# Fitting a minibinder to a bacterial nitrogen regulator

A phenylalanine juts from a helix of the target, the global nitrogen regulator from Bacteroidota, amid hydrophobic side chains bordered by strands and charged loops. A 72-residue minibinder was modelled against this surface.

Target sequence: MIQPIHKLFSQLEPALLSQIEKQGTIKEIPAGEILMRTGQYVKSTMLVLEGMVKIFRENEEGDEFLMYYLQPGEACAISLVCASKMEASKVMAKTMEPTTVLMIPIQLMDEWMAKYKSWYYFVLETYRNRFEELLELIDNIAFRNMDERLLFYLQRHAQVNQTSTIQLSHQQIADELNSSREVISRLLKKLEQRKIVALHRNFIELKQISAEK

Starting binder: SFRFSRDMTLEELYEFFESGDYSDVAREAKRRGVDLNVIYKILEVMEIYLKIGDFEIFERLFKLFFEVLYNN

The predicted pose of the binder on its target:
Amino acid sequence: MIQPIHKLFSQLEPALLSQIEKQGTIKEIPAGEILMRTGQYVKSTMLVLEGMVKIFRENEEGDEFLMYYLQPGEACAISLVCASKMEASKVMAKTMEPTTVLMIPIQLMDEWMAKYKSWYYFVLETYRNRFEELLELIDNIAFRNMDERLLFYLQRHAQVNQTSTIQLSHQQIADELNSSREVISRLLKKLEQRKIVALHRNFIELKQISAEK
Amino acid sequence: SFRFSRDMTLEELYEFFESGDYSDVAREAKRRGVDLNVIYKILEVMEIYLKIGDFEIFERLFKLFFEVLYNN
């Protein structure tokens, strides 16, 4: 035991901490290990005691789409919500470094929500943290819609290569921006109509590198 | 087949989240050039608030989802 549970979860009442020590199972896991796979039935919620767990989704091609990291003192919000039913996981979980987790049987969650006020607030705070993280993410995106991301990408490419000639296909640009070729082609046409770019058969010419619209 | 829309009923929304099949949404987000990490994060938070029954916050998240997806 590297960190005492009562120190890491000091907001939890002593009666609950005693139940956690009695009912929970501590697991020490090397870096790079998969803790949960998509489609696996969730039998326990996990509390991170040390280390870091990546929560992500995976597409059919094996690409990983980060959702968030769990750090010491944190729990997976979805497993707390779905405790009344045994549901299949919608996410992957992987350790990013040597990690110690506390596994709590999911069947205890409804009882603890009703019986322990400190658990109730811990769960609500976990949800609130995910909501606040989303709001921060959306605030950052408010300055980066796709047409601005495309223009910024083209401007950076021109600056790095010291040329206003962009020798990239629409598909290559779409791949870099996590978009489709169809969307990129449409946005490039809009930029051409505004005379910000000129579209040629084999390249894109950037007309406005850093000028106002 | 699945069609995710602004007009979905609560029952349809519960079925959507229980299925865990976000492939149609992910395909549409990719087609529109929207960051899938953002989309998955919104969907997670939507599911949380739908399942705990906070429909006021859920509806705000539902509207936000379509604003992000359709760039509005």
């Amino acid at each position: 035991m590297i960190q005492p549970i009562h120190k890491l979860f000091s907001q939890l009442e002593p009666a609950l901490l005693s139940q956690i020590e009695k009912q929970g199972t501590i697991k020490e896991i090397p870096a790079g290990e998969i803790l949960m796979r998509t489609g696996q039935y969730v039998k326990s919620t996990m509390l991170v005691l040390e280390g870091m767990v990546k929560i992500f989704r995976e597409n059919e091609e094996g690409d990983e789409f980060l959702m968030y990291y769990l750090q010491p003192g944190e729990a997976c919000a979805i497993s707390l919500v779905c405790a009344s039913k045994m549901e299949a996981s919608k996410v992957m979980a992987k350790t990013m470094e040597p990690t110690t987790v506390l596994m709590i049987p999911i069947q205890l969650m409804d009882e603890w929500m009703a019986k322990y006020k400190s658990w109730y607030y811990f769960v609500l705070e976990t949800y609130r943290n995910r909501f606040e993280e989303l709001l921060e993410l959306i605030d950052n995106i408010a300055f980066r819609n796709m047409d601005e991301r495309l223009l910024f990408y083209l401007q950076r490419h021109a600056q790095v290569n010291q040329t206003s000639t962009i020798q990239l296909s629409h598909q290559q640009i779409a791949d870099e921006l996590n978009s489709s070729r169809e969307v990129i082609s449409r946005l490039l046409k809009k930029l051409e109509q505004r005379k910000i770019v000129a579209l040629h058969r084999n390249f894109i010419e950037l007309k406005q590198i850093s000028a106002e619209k | 087949s699945f069609r995710f829309s602004r007009d979905m009923t609560l029952e349809e929304l519960y079925e959507f989240f229980e299925s865990g099949d976000y492939s149609d949404v992910a395909r549409e987000a990719k087609r529109r050039g929207v960051d899938l990490n953002v989309i998955y994060k919104i969907l997670e938070v939507m599911e949380i608030y739908l399942k705990i029954g906070d429909f006021e916050i859920f509806e705000r998240l539902f509207k936000l989802f379509f604003e992000v997806l359709y760039n509005n």

That phenylalanine, target Phe131, met the binder's third and fourth helices. All structures and changes in binding described here were predicted computationally, and none was confirmed by measurement. Each variant was built from and compared with the template, meaning the best design up to that point. Replacements are always in the binder.

## The polar side of the third helix

The first variant, p.Glu47Asp with p.Lys51Ile, was predicted to bind more weakly. Binder Glu47 and Lys51 had formed salt bridges with target Lys90 and Glu87, respectively. Shortening one and removing the other's charge may have broken these pairings, but the variant could not be placed reliably.

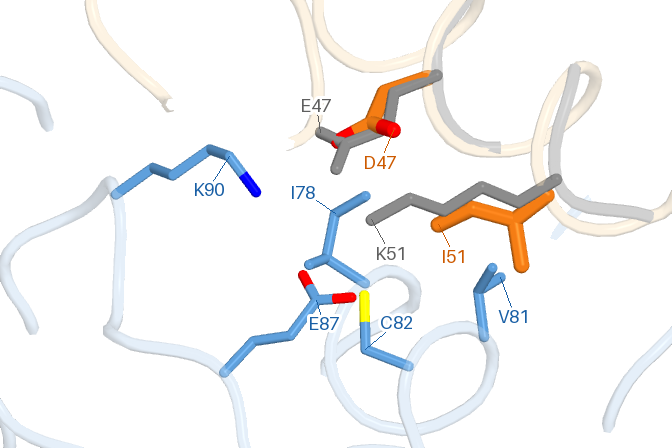
p.Lys51Ile and p.Glu47Asp overlaid on the earlier pose, with old side chains gray, new ones orange and target residues, including Glu87 and Lys90, blue. Throughout, dashed lines are the polar contacts of just the one model drawn; the text follows the consensus of the predictions, so the two can differ.

Combining p.Lys41Asn and p.Asn72Gln was expected to enhance affinity greatly, and both entered the template. Binder Asn41 gave up lysine's salt bridge to target Glu133, kept the hydrogen bond to the target's Met67 backbone and added one to target Arg130. That arginine also gained a salt bridge with binder Glu44. Position 72 made no lasting contact before or after, so this polar network was the likelier cause.

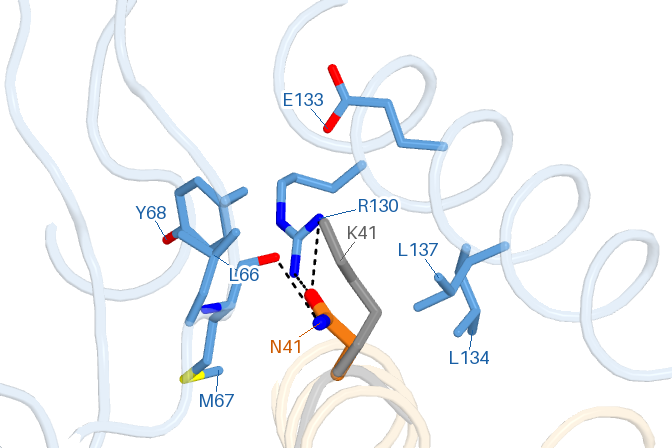
p.Lys41Asn beside target Met67, Arg130 and Glu133.

## Around the target's aromatic residues

With p.Phe17Met and p.Ile57Leu, the modelled interaction got much weaker. Binder position 17 lost its backbone hydrogen bond to target Lys90, and binder Ile48 lost touch with target Ala77, while Leu57 rested on target Phe131 as isoleucine had. These modest shifts did not clearly explain so large a loss.

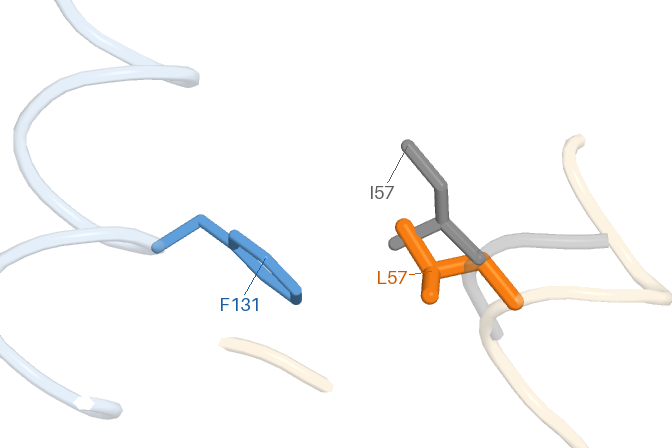
p.Ile57Leu next to target Phe131.

The pair p.Leu36Tyr and p.Tyr49Arg was predicted to be deleterious. Binder position 36 still lay against target Phe65. Binder Tyr49, however, had packed against target Phe131 and hydrogen-bonded to the target's Tyr127 backbone, and arginine only grazed them. A flexible, charged chain was probably a poor substitute for a ring.

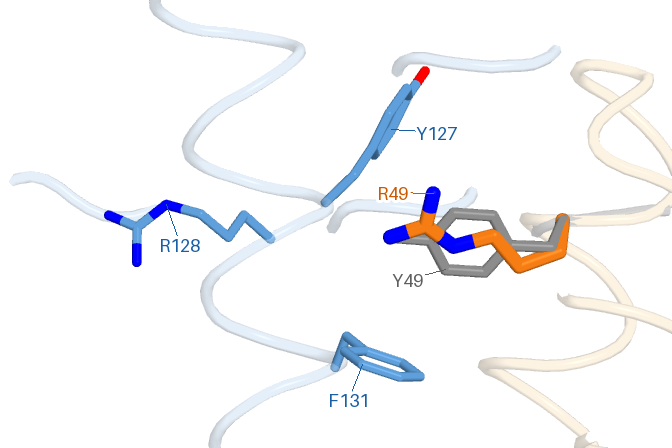
p.Tyr49Arg near target Tyr127, Arg128 and Phe131, with the old binder overlaid on the new pose.

## The middle of the third helix and its flanks

Together, p.Val38Tyr and p.Glu44Tyr were predicted to destabilize the complex severely. Binder Val38 had touched target Leu137 and Ile141, while Glu44 had bonded to target Tyr68 and Arg130. No dependable pose emerged, leaving crowding and the lost charge as possible explanations.

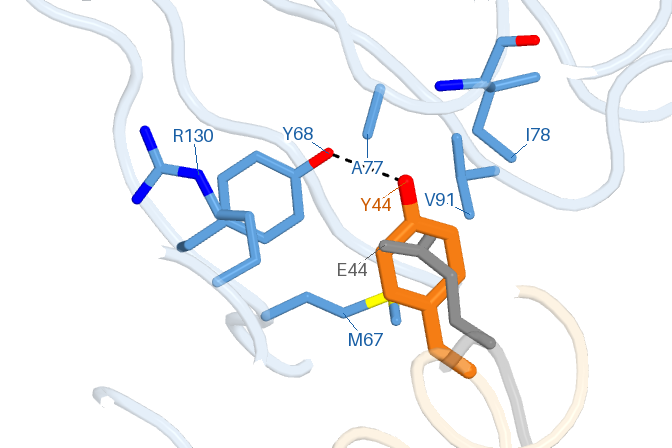
p.Glu44Tyr among target Met67, Tyr68, Ile78 and Arg130.

A variant carrying p.Asn41Gln and p.Val45Ala was predicted to bind far more weakly. The longer amide still reached the target's Met67 backbone, but target Arg130 lost its bonds to binder positions 41 and 44. Alanine also gave up most of valine's packing against target Arg130, Phe131 and Leu134. Either change could have been responsible.

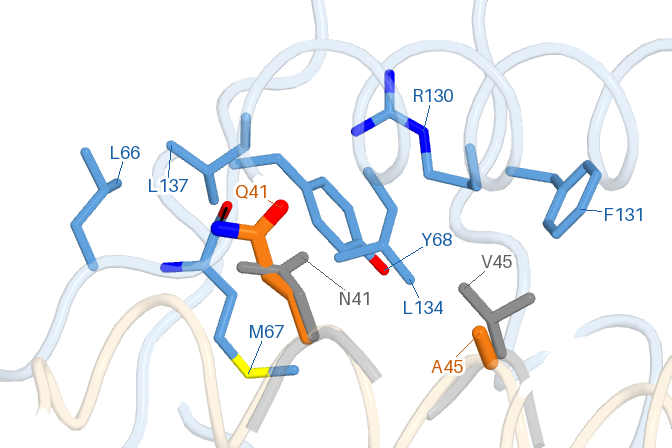
p.Asn41Gln and p.Val45Ala facing target Met67, Arg130, Phe131 and Leu134.

Pairing p.Asp35Asn with p.Val45Ala was expected to reduce affinity sharply. Asparagine removed the charge that had paired binder Asp35 with target Arg149. The new arrangement was uncertain, but another large loss involving alanine suggested that position 45 needed valine's bulk.

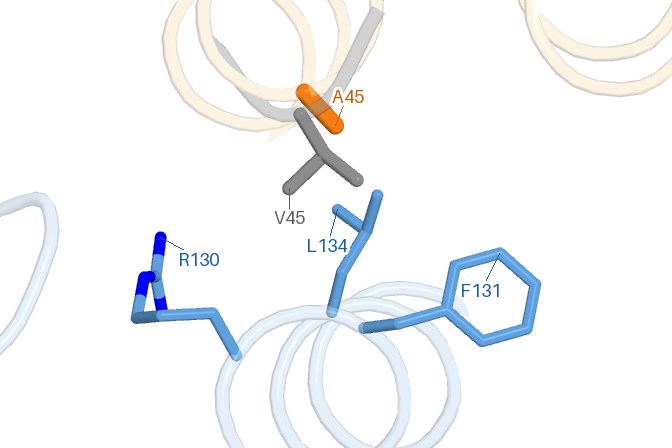
p.Val45Ala opposite target Arg130, Phe131 and Leu134.

The replacements p.Asp35Tyr and p.Glu47Trp were predicted to be neutral and were not kept. Salt bridges to target Arg149 and Lys90 disappeared, but the tyrosine packed against target Ile141 and hydrogen-bonded to Arg149, while the tryptophan maintained contact with target Ile78. New contacts may have offset the lost charge pairs.

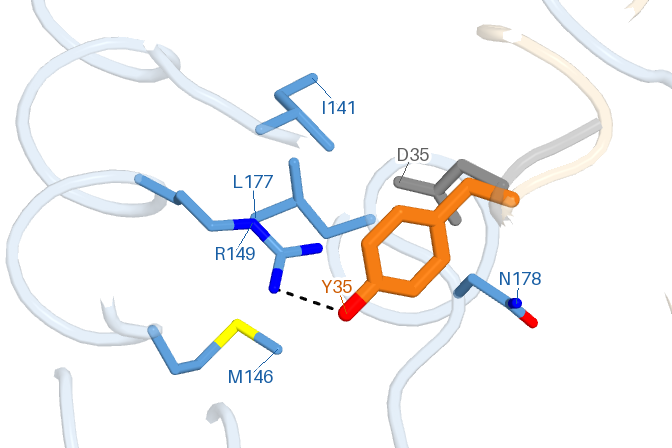
p.Asp35Tyr beside target Ile141 and Arg149.

Introducing p.Asn41Arg and p.Tyr49Phe made the modelled interaction much weaker. Arginine placed a long, positive side chain where asparagine had bonded to target Arg130, inviting repulsion, and phenylalanine removed a hydroxyl near target Tyr127. Without a trustworthy pose, the cause remained tentative.

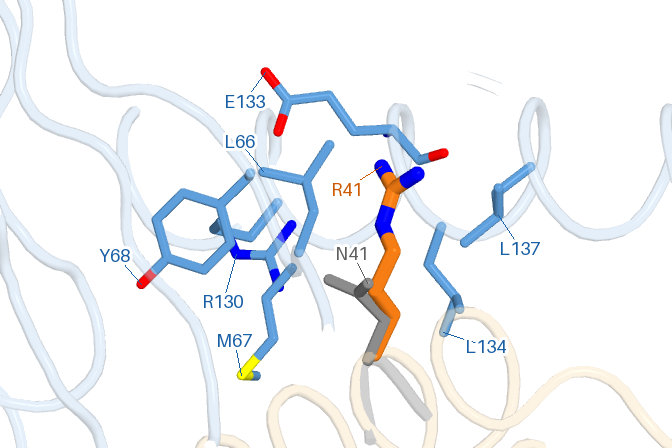
p.Asn41Arg overlaid on the earlier pose near target Met67, Arg130 and Glu133.

## Along the target's strand

The combination of p.Asn37Ser and p.Ile57Lys was predicted to be beneficial and became the template. Binder Asn37 had only brushed target Leu66, whereas serine hydrogen-bonded to its backbone. Binder Lys57 preserved the contact with target Phe131, plausibly through its hydrocarbon stem, and binder Arg60 joined it there. Neither replacement was tested alone, so the credit could not be divided.

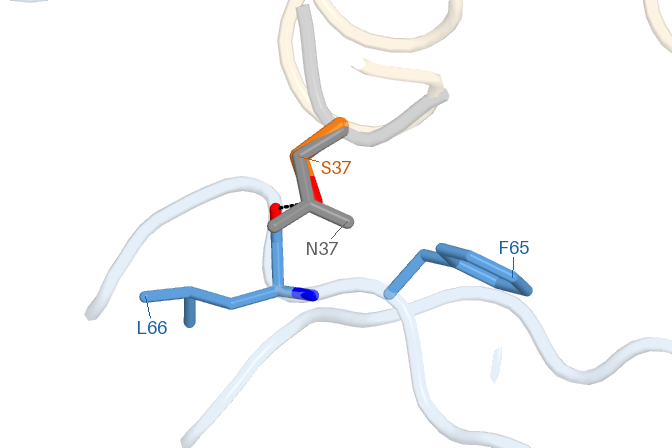
p.Asn37Ser beside target Phe65 and Leu66, with the old binder overlaid on the new pose.

Next, p.Asn41Trp and p.Glu67His were predicted to destabilize the complex greatly. Histidine removed a negative charge near target Glu182, and tryptophan packed broadly, from target Met67 to Leu137. Yet asparagine's hydrogen bonds vanished, along with the bridge from binder Glu44 to target Arg130. Extra packing apparently could not replace that network.

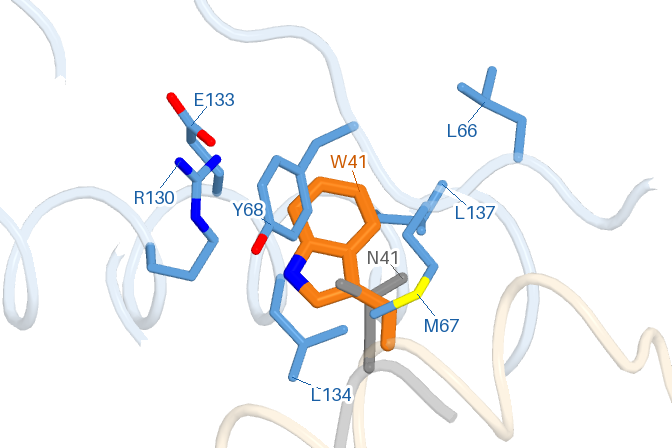
p.Asn41Trp among target Met67, Tyr68, Arg130 and Leu137.

The variant with p.Tyr22Gln and p.Asn41Val was predicted to bind more weakly. Binder position 22 traded packing against target Arg57 for a hydrogen bond. Valine touched target Met67, Leu134 and Leu137, but its side chain could not hydrogen-bond, and binder Glu44 again lost its salt bridge. This too suggested a need for asparagine's short amide.

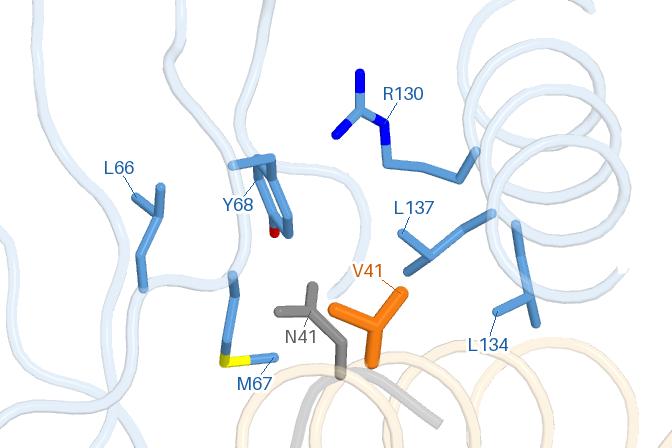
p.Asn41Val near target Met67, Arg130, Leu134 and Leu137.

Making p.Glu44Asp and p.Tyr49Phe left predicted affinity about the same, so the template stood. Aspartate lost contact with target Tyr68 and Ile78 but held the bridge to target Arg130. Phenylalanine lost a hydrogen bond but still lay against target Tyr127 and Phe131. The charge and the ring seemed to be what mattered, which also pointed to arginine as the problem in the earlier p.Asn41Arg pairing.

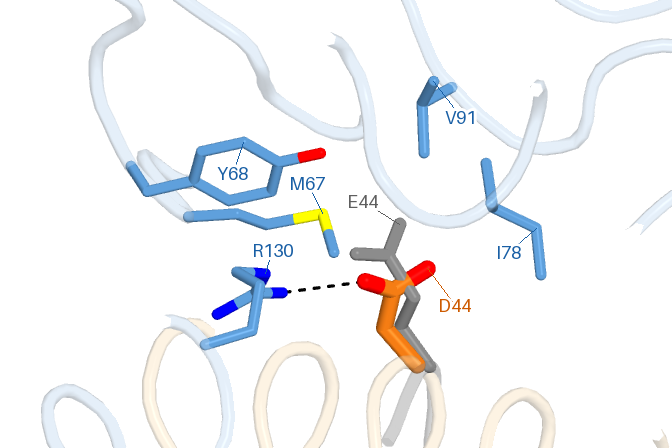
p.Glu44Asp beside target Met67, Tyr68 and Arg130.

## The hydrophobic face of the target's helix

For p.Leu36Lys with p.Val45Ile, the prediction was strongly deleterious. Both positions kept their partners: target Phe65 for the lysine, and target Arg130, Phe131 and Leu134 for the isoleucine. Binder Lys57 did lose contact with Phe131. The larger residue at 45 may have disturbed a snug fit, or lysine may have suited Phe65 poorly, but the contacts did not settle it.

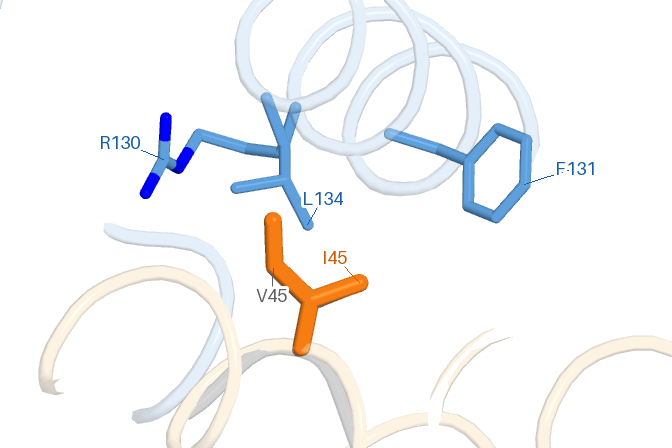
p.Val45Ile against target Arg130, Phe131 and Leu134.

In the fourth helix, p.Arg60Lys and p.Leu64His were expected to reduce affinity substantially. Binder Arg60 had touched target Phe131 and paired with target Glu182, while Leu64 had covered target Ile138. Polar histidine may have been unsuited to that greasy patch, although no reliable pose was available to show it.

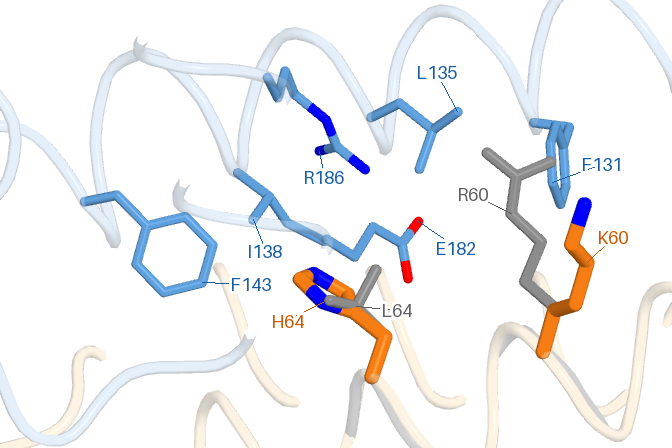
p.Leu64His and p.Arg60Lys overlaid on the earlier pose near target Phe131, Ile138 and Glu182.

With p.Tyr49Arg and p.Leu64Phe, the binder was predicted to bind much more weakly. Its placement was unresolved. Arginine again removed the ring facing target Tyr127 and Phe131, and phenylalanine may have fitted target Ile138 less well than leucine had.

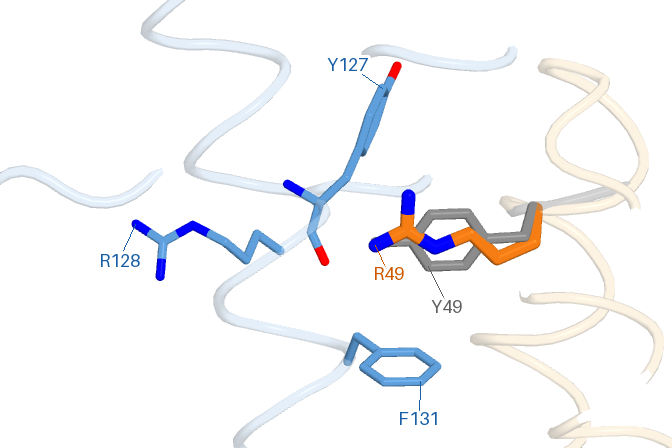
p.Tyr49Arg overlaid on the earlier pose beside target Tyr127, Arg128 and Phe131.

The pair p.Ile42Leu and p.Glu47Leu was predicted to be neutral and was not adopted. Binder Leu42 retained the packing against target Leu134 and Ile138. Binder Leu47 stayed on target Ile78 and exchanged the salt bridge to target Lys90 for packing, again suggesting that this charge was dispensable.

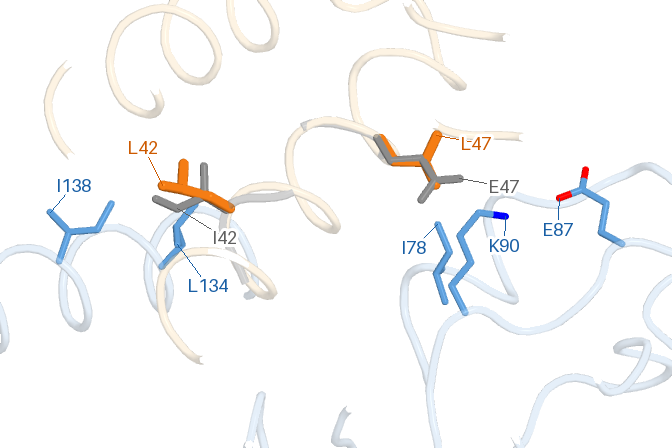
p.Glu47Leu and p.Ile42Leu with target Ile78, Lys90, Leu134 and Ile138.

## The whole interface

The best design carried p.Asn37Ser, p.Lys41Asn, p.Ile57Lys and p.Asn72Gln. It was predicted to bind far more tightly than the starting binder, and its interface was modelled with confidence.

Final binder: SFRFSRDMTLEELYEFFESGDYSDVAREAKRRGVDLSVIYNILEVMEIYLKIGDFEKFERLFKLFFEVLYNQ

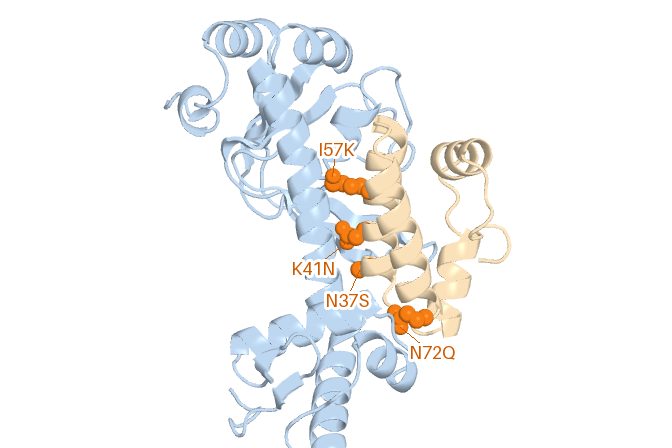
The final complex, with the target pale blue, the binder pale orange and side chains that differ from the start as orange spheres.

The predictions favored a third helix with a compact polar center: asparagine at binder position 41, linking the target's Met67 backbone to its Arg130, and an acid at 44 pairing with that arginine. Designs with lysine, glutamine, arginine, tryptophan or valine at 41 all fared worse, though each also differed at another position.

Around that center, they favored hydrophobic binder residues against the target's helix: valine at 45, an aromatic ring at 49 and leucine at 64. Serine at 37 and lysine at 57 were favored as a pair, while positions 35, 42 and 47 tolerated some hydrophobic alternatives. With the caveat that every replacement came paired, the predictions argued against resizing Val45, putting arginine at 49, placing rings at 64 or at both 38 and 44, and disturbing the network around target Arg130.